# Tuning a minibinder against an FMN reductase-like protein

The target was an NADPH-dependent FMN reductase-like domain-containing protein from Candidatus Saccharibacteria.

Target sequence: MTKSLAIIVGSTRTNRLGRSVAEWVSELASQHDYDSVELLDLKEIDLPAFDAPVPPMYAPNESAPVKAWAAQIEAAERLVVLTPEYNQSIPASLKGAIDYLSAEWHNKPTAIVSYGYMGGGANAAKHLREILTFVKTDLIEETAAIQLGEETTAEGTFHGDKTTEAEQASLLAALKALADK

Starting binder: GEERERRAAEAHERGKREFVGLVAAGIELSREEVLAYAEEFREDAAAFPDYFTAAQLEEHRGYLQAMTVEEQVRSLEYTYRSLSRFLEGKAAR

Here is the predicted structure of the unmutated complex.
Amino acid sequence: MTKSLAIIVGSTRTNRLGRSVAEWVSELASQHDYDSVELLDLKEIDLPAFDAPVPPMYAPNESAPVKAWAAQIEAAERLVVLTPEYNQSIPASLKGAIDYLSAEWHNKPTAIVSYGYMGGGANAAKHLREILTFVKTDLIEETAAIQLGEETTAEGTFHGDKTTEAEQASLLAALKALADK
Amino acid sequence: GEERERRAAEAHERGKREFVGLVAAGIELSREEVLAYAEEFREDAAAFPDYFTAAQLEEHRGYLQAMTVEEQVRSLEYTYRSLSRFLEGKAAR
Repeated sequence: MTKSLAIIVGSTRTNRLGRSVAEWVSELASQHDYDSVELLDLKEIDLPAFDAPVPPMYAPNESAPVKAWAAQIEAAERLVVLTPEYNQSIPASLKGAIDYLSAEWHNKPTAIVSYGYMGGGANAAKHLREILTFVKTDLIEETAAIQLGEETTAEGTFHGDKTTEAEQASLLAALKALADK
Repeated sequence: GEERERRAAEAHERGKREFVGLVAAGIELSREEVLAYAEEFREDAAAFPDYFTAAQLEEHRGYLQAMTVEEQVRSLEYTYRSLSRFLEGKAAR
């Protein structure tokens, strides 16, 4: 009974909090429901801006970076997509990473975790739910929205121990529901 | 209705097995043979408009025609796999 999780770190901007939020989610996942957790950090993966020659739903992309990305998503048993909220939506880099693939998303067990200063990134999460539904992931209803504030962002990094009990409970519930898929 | 979807799903899986089997055996398919499998795929996929709409099926035909045979084989393998995954998710619900 080995359960694995891949967390897509959706932010690539300079001084992003997304990596530290992802590390916190990874620690909670490892402590509770998952035997291994991998971070799929879009900043490190460094996909080009979307440039597919054919709509990806009709043909796989043959470029080396997209083939590697496809293989990582294919191999993932379960996904958390971790997103900030930029201009009421998800980062362009995350949208591009989703856009490059088609079959690899289908029936993939997936949960959304968002974070942000207003509503914990709820608007980005709403858009992402529509997107992931369209590409036919097996998207669970449980989700977590992590409100950023002075204590959670002190000194320019994320402090997961400063999140509320309700936020932690929502995240743990989502991780558990995803593990049961 | 549901009987039509069942027949289409069975036809899809049979066509996929045949096509994938030929490619795996290293048999070089002609352009005409690949396009014939692609038409069968589209006919079966038409029973599932929540997967590909009629407009998307026409787009699929158009893009395939512009590809080399090698690209057509990769494309068809991919869309065969894609529809199978969609149908597996649909059956599990």

All structures and outcomes here were computed predictions, not measurements, and real binding may differ.

## Around the target's Tyr58

The first variant changed the binder's glutamine 56 to tyrosine, histidine 60 to lysine and arginine 85 to lysine. Gln56 and His60 had contacted the target's Tyr58, while Arg85 formed a salt bridge with its Glu74. Predicted affinity decreased sharply. No reliable complex emerged, so the damage could not be traced to one mutation.

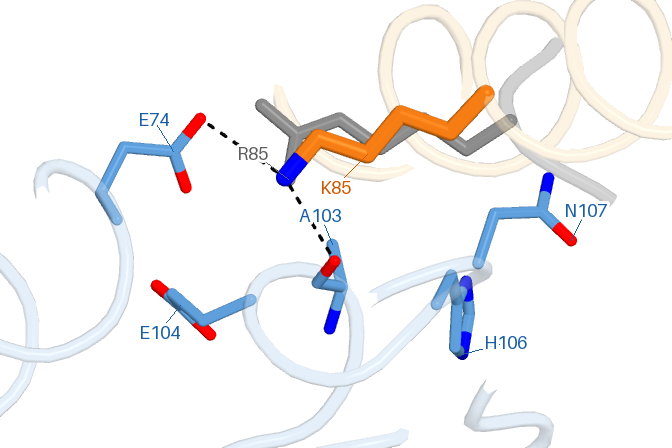
Arginine 85 to lysine near the target's Glu74, Ala103 and His106, with the old side chain gray, the new one orange and target residues blue. Here and below, any dashes link polar atoms that lie close in one sampled model; the discussion ignores those that don't recur across predictions.

Serine 75 to alanine and threonine 79 to valine came next, both in the binder's fourth helix. Ser75 had hydrogen-bonded to the target's Tyr58 backbone, and Thr79 lay against that residue. Predicted affinity increased, making this the current lead. Ala75 lost the hydrogen bond but still touched the target's Ala59, and Val79 retained the Tyr58 contact. Shedding hydroxyls, which are costly to bury, may have suited this nonpolar patch.

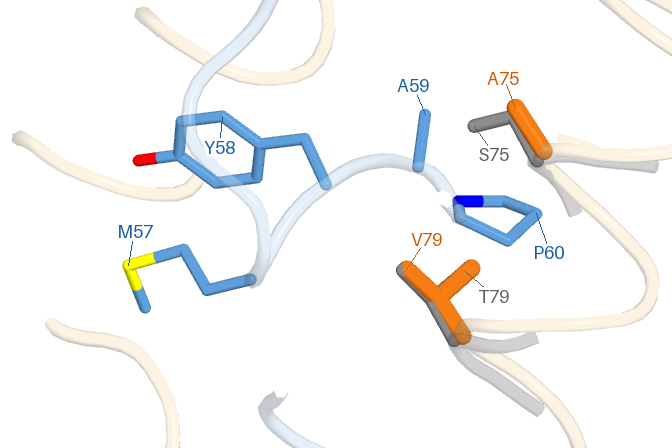
Serine 75 to alanine and threonine 79 to valine beside the target's Tyr58 and Ala59.

Another variant combined glutamine 56 to arginine, glutamate 59 to aspartate and glutamate 88 to asparagine. Gln56 and Glu59 had hydrogen-bonded to the target's Tyr58, while Glu88 grazed its Asn107. This was expected to be a much weaker binder, with no dependable pose. The shorter aspartate perhaps could not reach Tyr58.

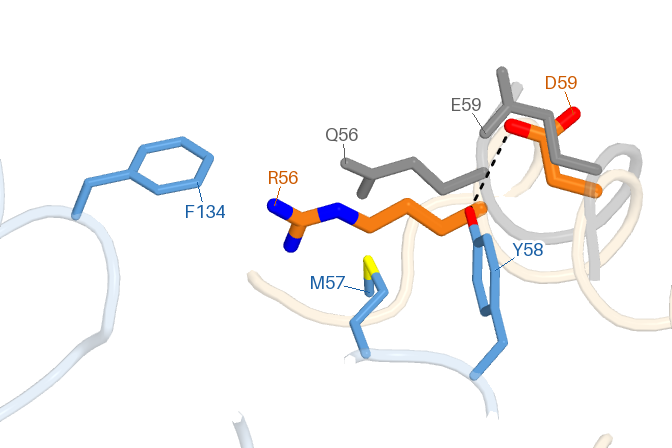
Glutamine 56 to arginine and glutamate 59 to aspartate near the target's Met57 and Tyr58.

## The target's Ala59–Pro60 loop and Ser102–His106 stretch

Glutamine 56 to threonine and glutamate 59 to aspartate, both facing the target's Tyr58, accompanied tyrosine 78 to leucine. Tyr78 had rested on the target's Ala59 and Pro60 and hydrogen-bonded to its Glu104 and the backbone of Ser102 and Ala103. Predicted affinity decreased greatly, and the placement became uncertain. Leucine cannot make those hydrogen bonds, although the other mutations may have contributed.

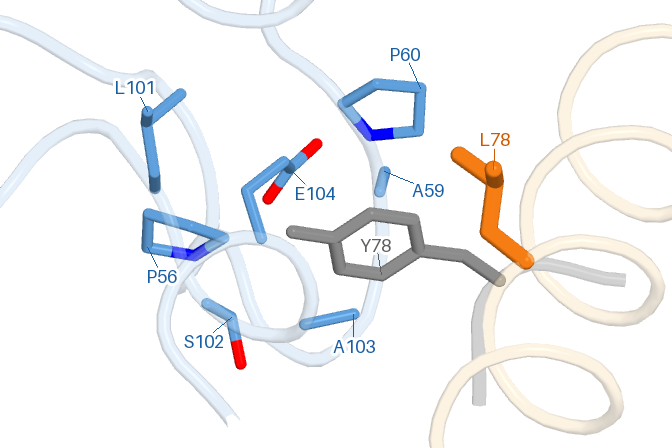
Tyrosine 78 to leucine among the target's Ala59, Pro60 and Ser102–Glu104.

Tyrosine 78 to phenylalanine was tried at the same site with alanine 75 to proline and arginine 81 to isoleucine. Ala75 had touched the target's Ala59, and Arg81 paired with its Glu104. A much weaker binder was expected, and no convincing complex formed. Phenylalanine lacks the hydroxyl and proline can distort a helix, so either could have been responsible.

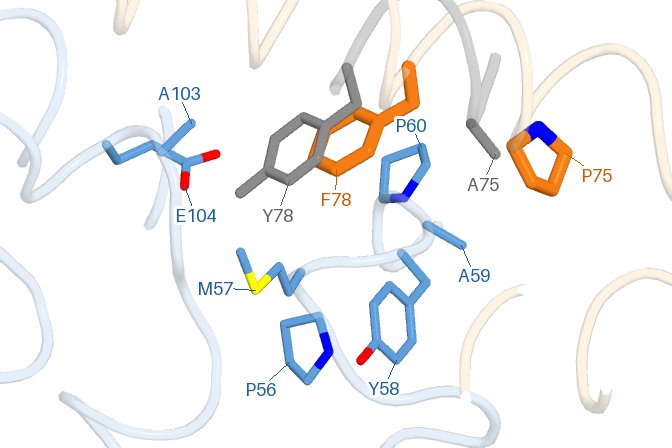
Tyrosine 78 to phenylalanine and alanine 75 to proline near the target's Ala59, Pro60 and Ala103.

Next came tyrosine 78 to asparagine, phenylalanine 52 to leucine and arginine 93 to glutamine. Beyond Tyr78's contacts, this involved Phe52's packing on the target's Met57 and Tyr58, and Arg93's faint contact with its Thr137 and Asp138. Predicted affinity decreased steeply, leaving no trustworthy pose. Removing two rings probably left too little contact surface.

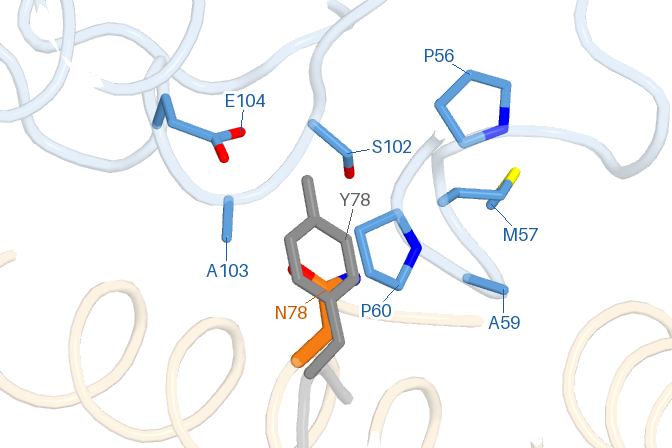
Tyrosine 78 to asparagine near the target's Ala59, Pro60 and Ser102–Glu104.

Tyrosine 63 to arginine was combined with alanine 75 to serine and arginine 85 to lysine. Tyr63 had covered the target's Val54, Pro55 and Tyr58, Ala75 its Ala59, and Arg85 its Glu74, Ala103 and His106. Predicted affinity was essentially unchanged, and the current lead stayed. Arg63 lost Val54, Ser75 regained its hydrogen bond, and Lys85 preserved arginine's contacts. Lysine's tolerance here suggested that the first variant had suffered from its other mutations.

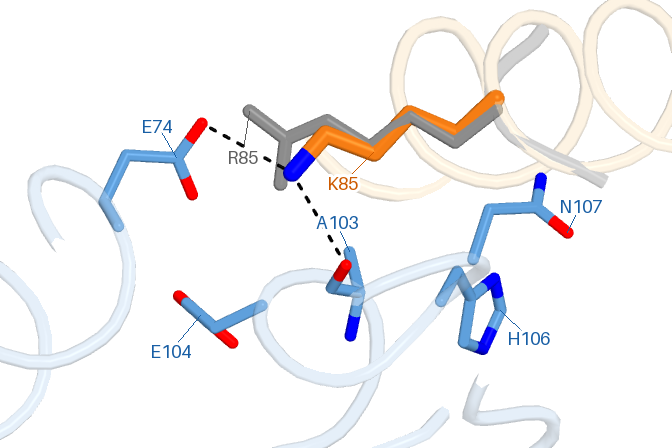
Arginine 85 to lysine beside the target's Glu74, Ala103 and His106.

The following variant carried tyrosine 51 to asparagine, serine 82 to asparagine and arginine 93 to aspartate. Tyr51 had leaned on the target's His106 and Lys136, Ser82 contacted its Ala103 and His106, and Arg93 skimmed its Asp138. Predicted affinity decreased heavily, without a credible pose. Losing the ring at 51 or crowding position 82 were plausible causes.

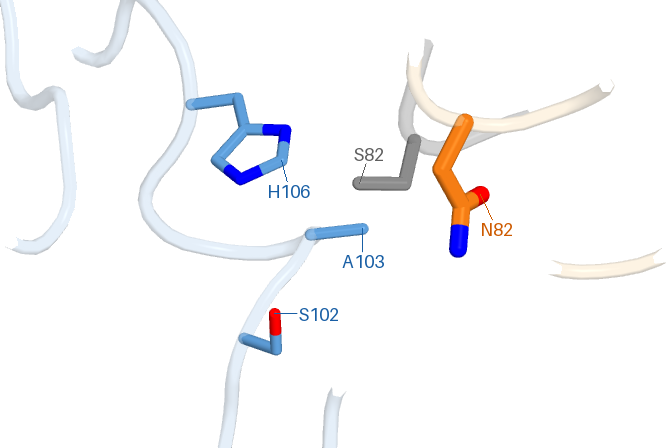
Serine 82 to asparagine near the target's Ser102, Ala103 and His106.

Tyrosine 78 to histidine, valine 79 to threonine and arginine 85 to tyrosine altered residues touching the target's Ser102–Glu104, Tyr58 and Glu74, respectively. The result was expected to be a far weaker binder and could not be placed reliably. Threonine had served in the starting design, so histidine's shorter reach or the missing charge at 85 seemed likelier causes.

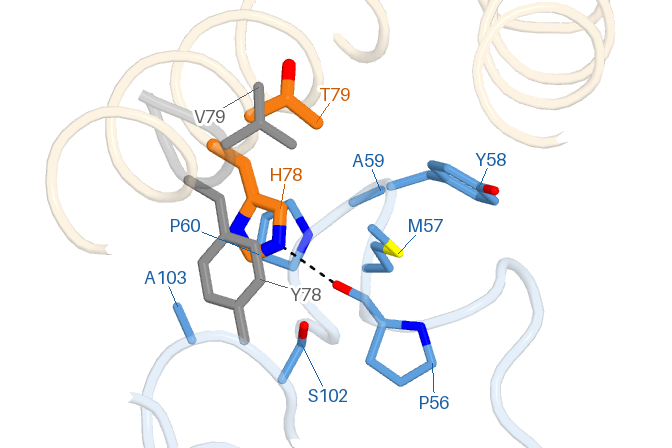
Tyrosine 78 to histidine and valine 79 to threonine near the target's Tyr58, Pro60 and Ala103.

Arginine 81 to aspartate, made alone, replaced the salt-bridge partner of the target's Glu104. Predicted affinity increased, and this became the current lead. Asp81 made no lasting target contact, but the binder's Arg85 gained contacts with the target's Ala103 and Asn107, while its Ser82 slipped off Ala103. Aspartate may have steadied Arg85 one helical turn away, though the contacts did not fully explain the gain.

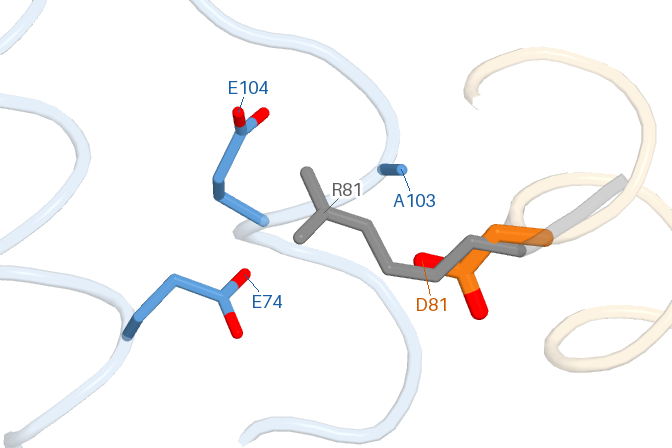
Arginine 81 to aspartate near the target's Glu74, Ala103 and Glu104.

## The target's Val54–Tyr58 patch and its neighbors

Glutamine 56 to serine, histidine 60 to phenylalanine and glutamine 72 to alanine followed. Gln56 had touched the target's Met57 and Tyr58, His60 its Tyr58, and Gln72 nothing consistently. This variant was expected to be a stronger binder and became the current lead. Ser56 kept a backbone hydrogen bond to Tyr58, and Phe60 packed against that residue. A less polar ring may have suited the site, though no mutation was isolated.

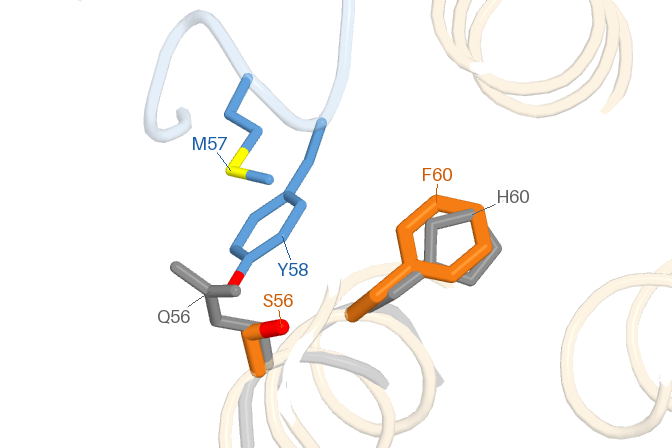
Glutamine 56 to serine and histidine 60 to phenylalanine beside the target's Met57 and Tyr58.

Tyrosine 78 to threonine, on its own, replaced the ring linking the target's Ala59–Pro60 loop to Ser102–Glu104. Predicted affinity decreased drastically, and no reliable pose remained. Threonine has a hydroxyl but presumably could not span the gap. This implicated Tyr78 directly and fitted every earlier replacement there.

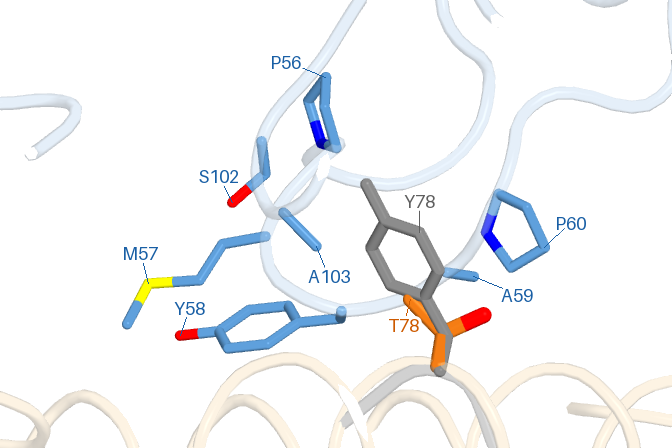
Tyrosine 78 to threonine, overlaid on the earlier design's pose, near the target's Ala59, Pro60 and Ala103.

Tyrosine 51 to tryptophan joined alanine 75 to valine and glycine 89 to arginine. Tyr51 had contacted the target's Met57, His106 and Lys136, Ala75 its Ala59, and Gly89 only brushed its Asn107. A much weaker binder was expected, with its placement unresolved. Every mutation added bulk, so crowding was a reasonable guess.

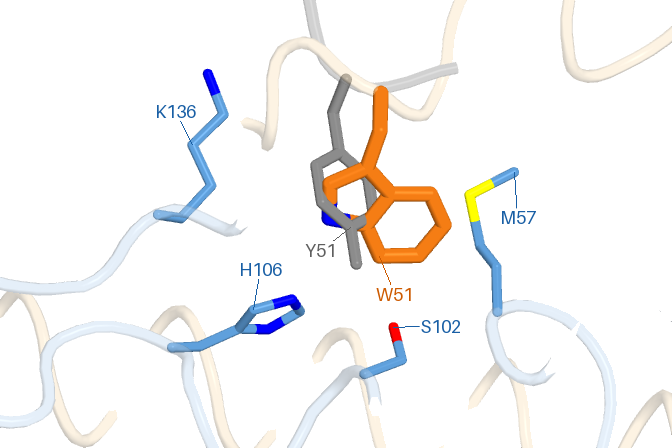
Tyrosine 51 to tryptophan near the target's Met57, His106 and Lys136.

Phenylalanine 60 to arginine and tyrosine 63 to leucine exchanged two rings that had flanked the target's Tyr58. Predicted affinity decreased sharply, and no clear binding mode survived. Position 63 had managed without a ring before, so suspicion fell more on the charge at 60, echoing the earlier lysine.

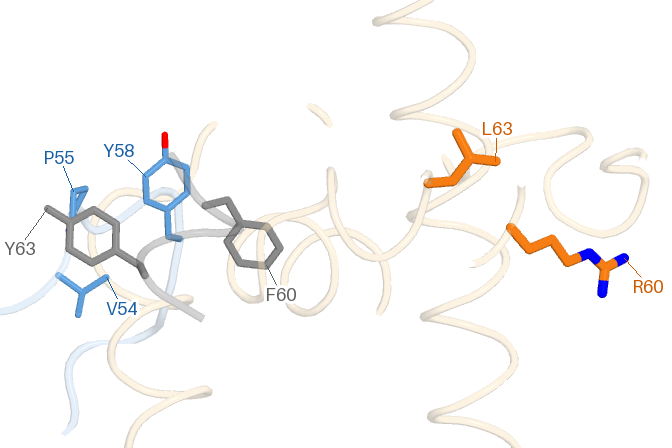
Phenylalanine 60 to arginine and tyrosine 63 to leucine, overlaid on the earlier design's pose, near the target's Val54, Pro55 and Tyr58.

Serine 82 to tyrosine changed a residue that now only grazed the target's Ala103 and His106. This single mutation was expected to give a far weaker binder, with no convincing complex. Light contact probably did not mean spare room, consistent with the earlier asparagine variant.

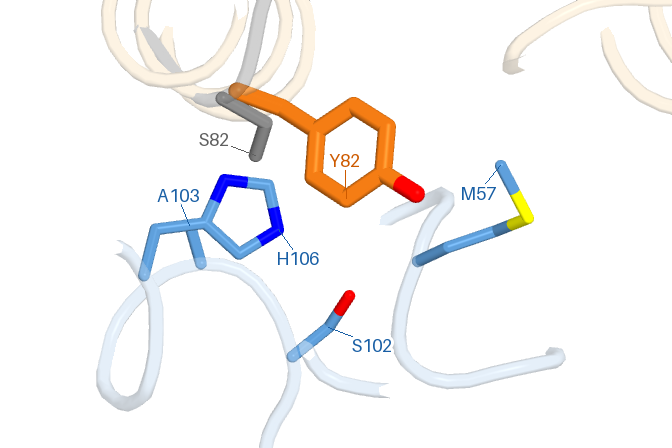
Serine 82 to tyrosine near the target's Ala103 and His106.

Phenylalanine 60 to tryptophan and tyrosine 63 to arginine, both at the target's Tyr58, accompanied arginine 85 to aspartate, at its Glu74. Predicted affinity decreased greatly, leaving the pose uncertain. Arg63 had been tolerated before, whereas Asp85 would have traded a salt bridge for repulsion, making it the likeliest cause.

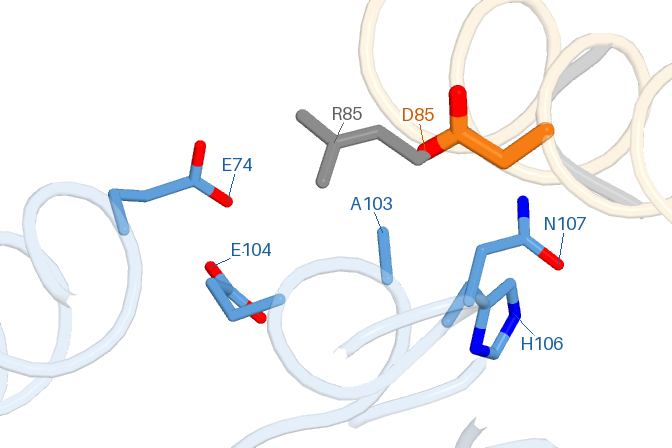
Arginine 85 to aspartate, overlaid on the earlier design's pose, near the target's Glu74, Ala103 and His106.

Phenylalanine 60 to tryptophan returned with phenylalanine 52 to tryptophan and valine 23 to isoleucine. Both phenylalanines had touched the target's Tyr58, Phe52 also its Met57, while Val23 made no steady target contact. Predicted affinity increased, giving a new current lead. The tryptophans kept that packing, Trp60 added a hydrogen bond to Tyr58's backbone, and the binder's Ser82 settled against the target's Ala103. Broader rings and the indole NH plausibly helped, though their shares were unknown.

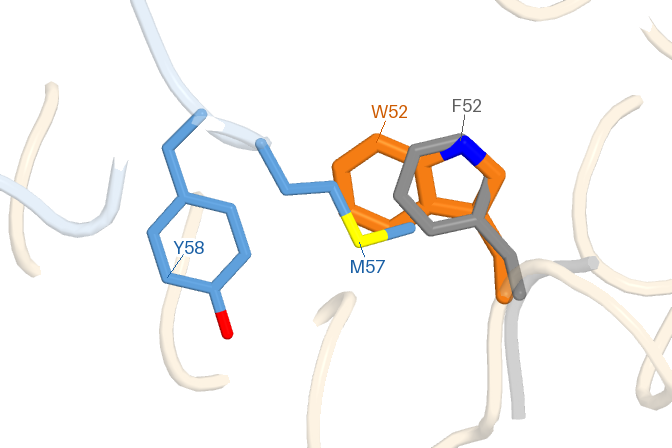
Phenylalanine 52 to tryptophan beside the target's Met57 and Tyr58.

Glutamate 59 to leucine and tryptophan 60 to leucine came with glutamate 88 to proline. Glu59 and Trp60 had hydrogen-bonded to the target's Tyr58, and Glu88 grazed its Asn107. The variant was expected to be a much weaker binder. Leu60 still packed on Tyr58, but Leu59 scarcely reached it, both hydrogen bonds vanished, and Pro88 made no steady contact. Nonpolar contact alone apparently did not suffice, although proline may also have disturbed the helix.

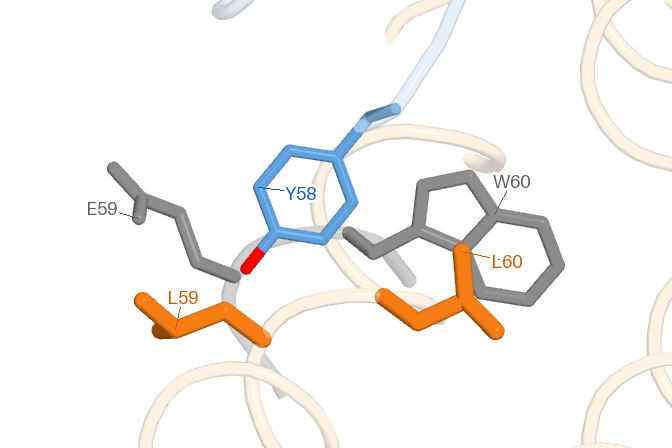
Glutamate 59 to leucine and tryptophan 60 to leucine beside the target's Tyr58.

## What the target wanted

The best design was the lead carrying Ile23, Trp52, Ser56, Trp60, Ala72, Ala75, Val79 and Asp81. It had a confidently modelled interface and was expected to be a much stronger binder than the starting design.

Final binder: GEERERRAAEAHERGKREFVGLIAAGIELSREEVLAYAEEFREDAAAFPDYWTAASLEEWRGYLQAMTVEEAVRALEYVYDSLSRFLEGKAAR

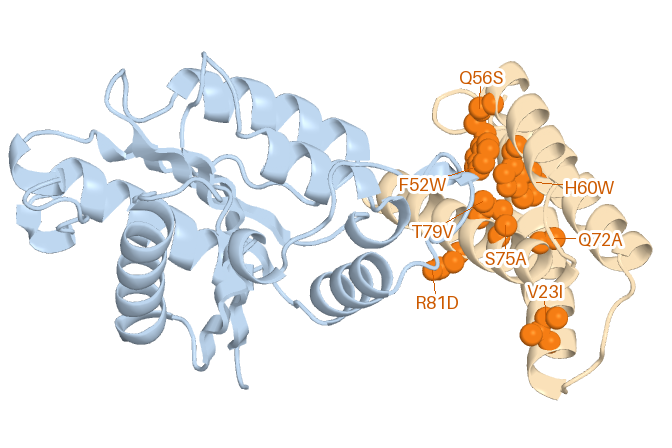
The whole final complex, with the target pale blue, the binder pale orange and side chains differing from the start as orange spheres.

The predictions favored surrounding the target's Met57 and Tyr58 with large aromatic rings at binder positions 52 and 60, supported by Ser56, Glu59 and Val79. The binder's Tyr63 covered the target's Val54 and Pro55, though arginine was tolerated, and its Tyr51 reached the target's His106 and Lys136.

They also favored tyrosine at binder position 78, joining the target's Ala59–Pro60 loop to Ser102–Glu104, small residues at 75 and 82, and a positive charge at 85 facing the target's Glu74. At 81, aspartate was preferred over arginine despite the lost salt bridge.

The clearest things to avoid, each supported by a single mutation, were shrinking Tyr78 and putting a large ring at 82. Positive charge at 60, negative charge at 85, replacing Glu59 and proline in the fourth helix also looked unfavorable, but were seen only in combinations.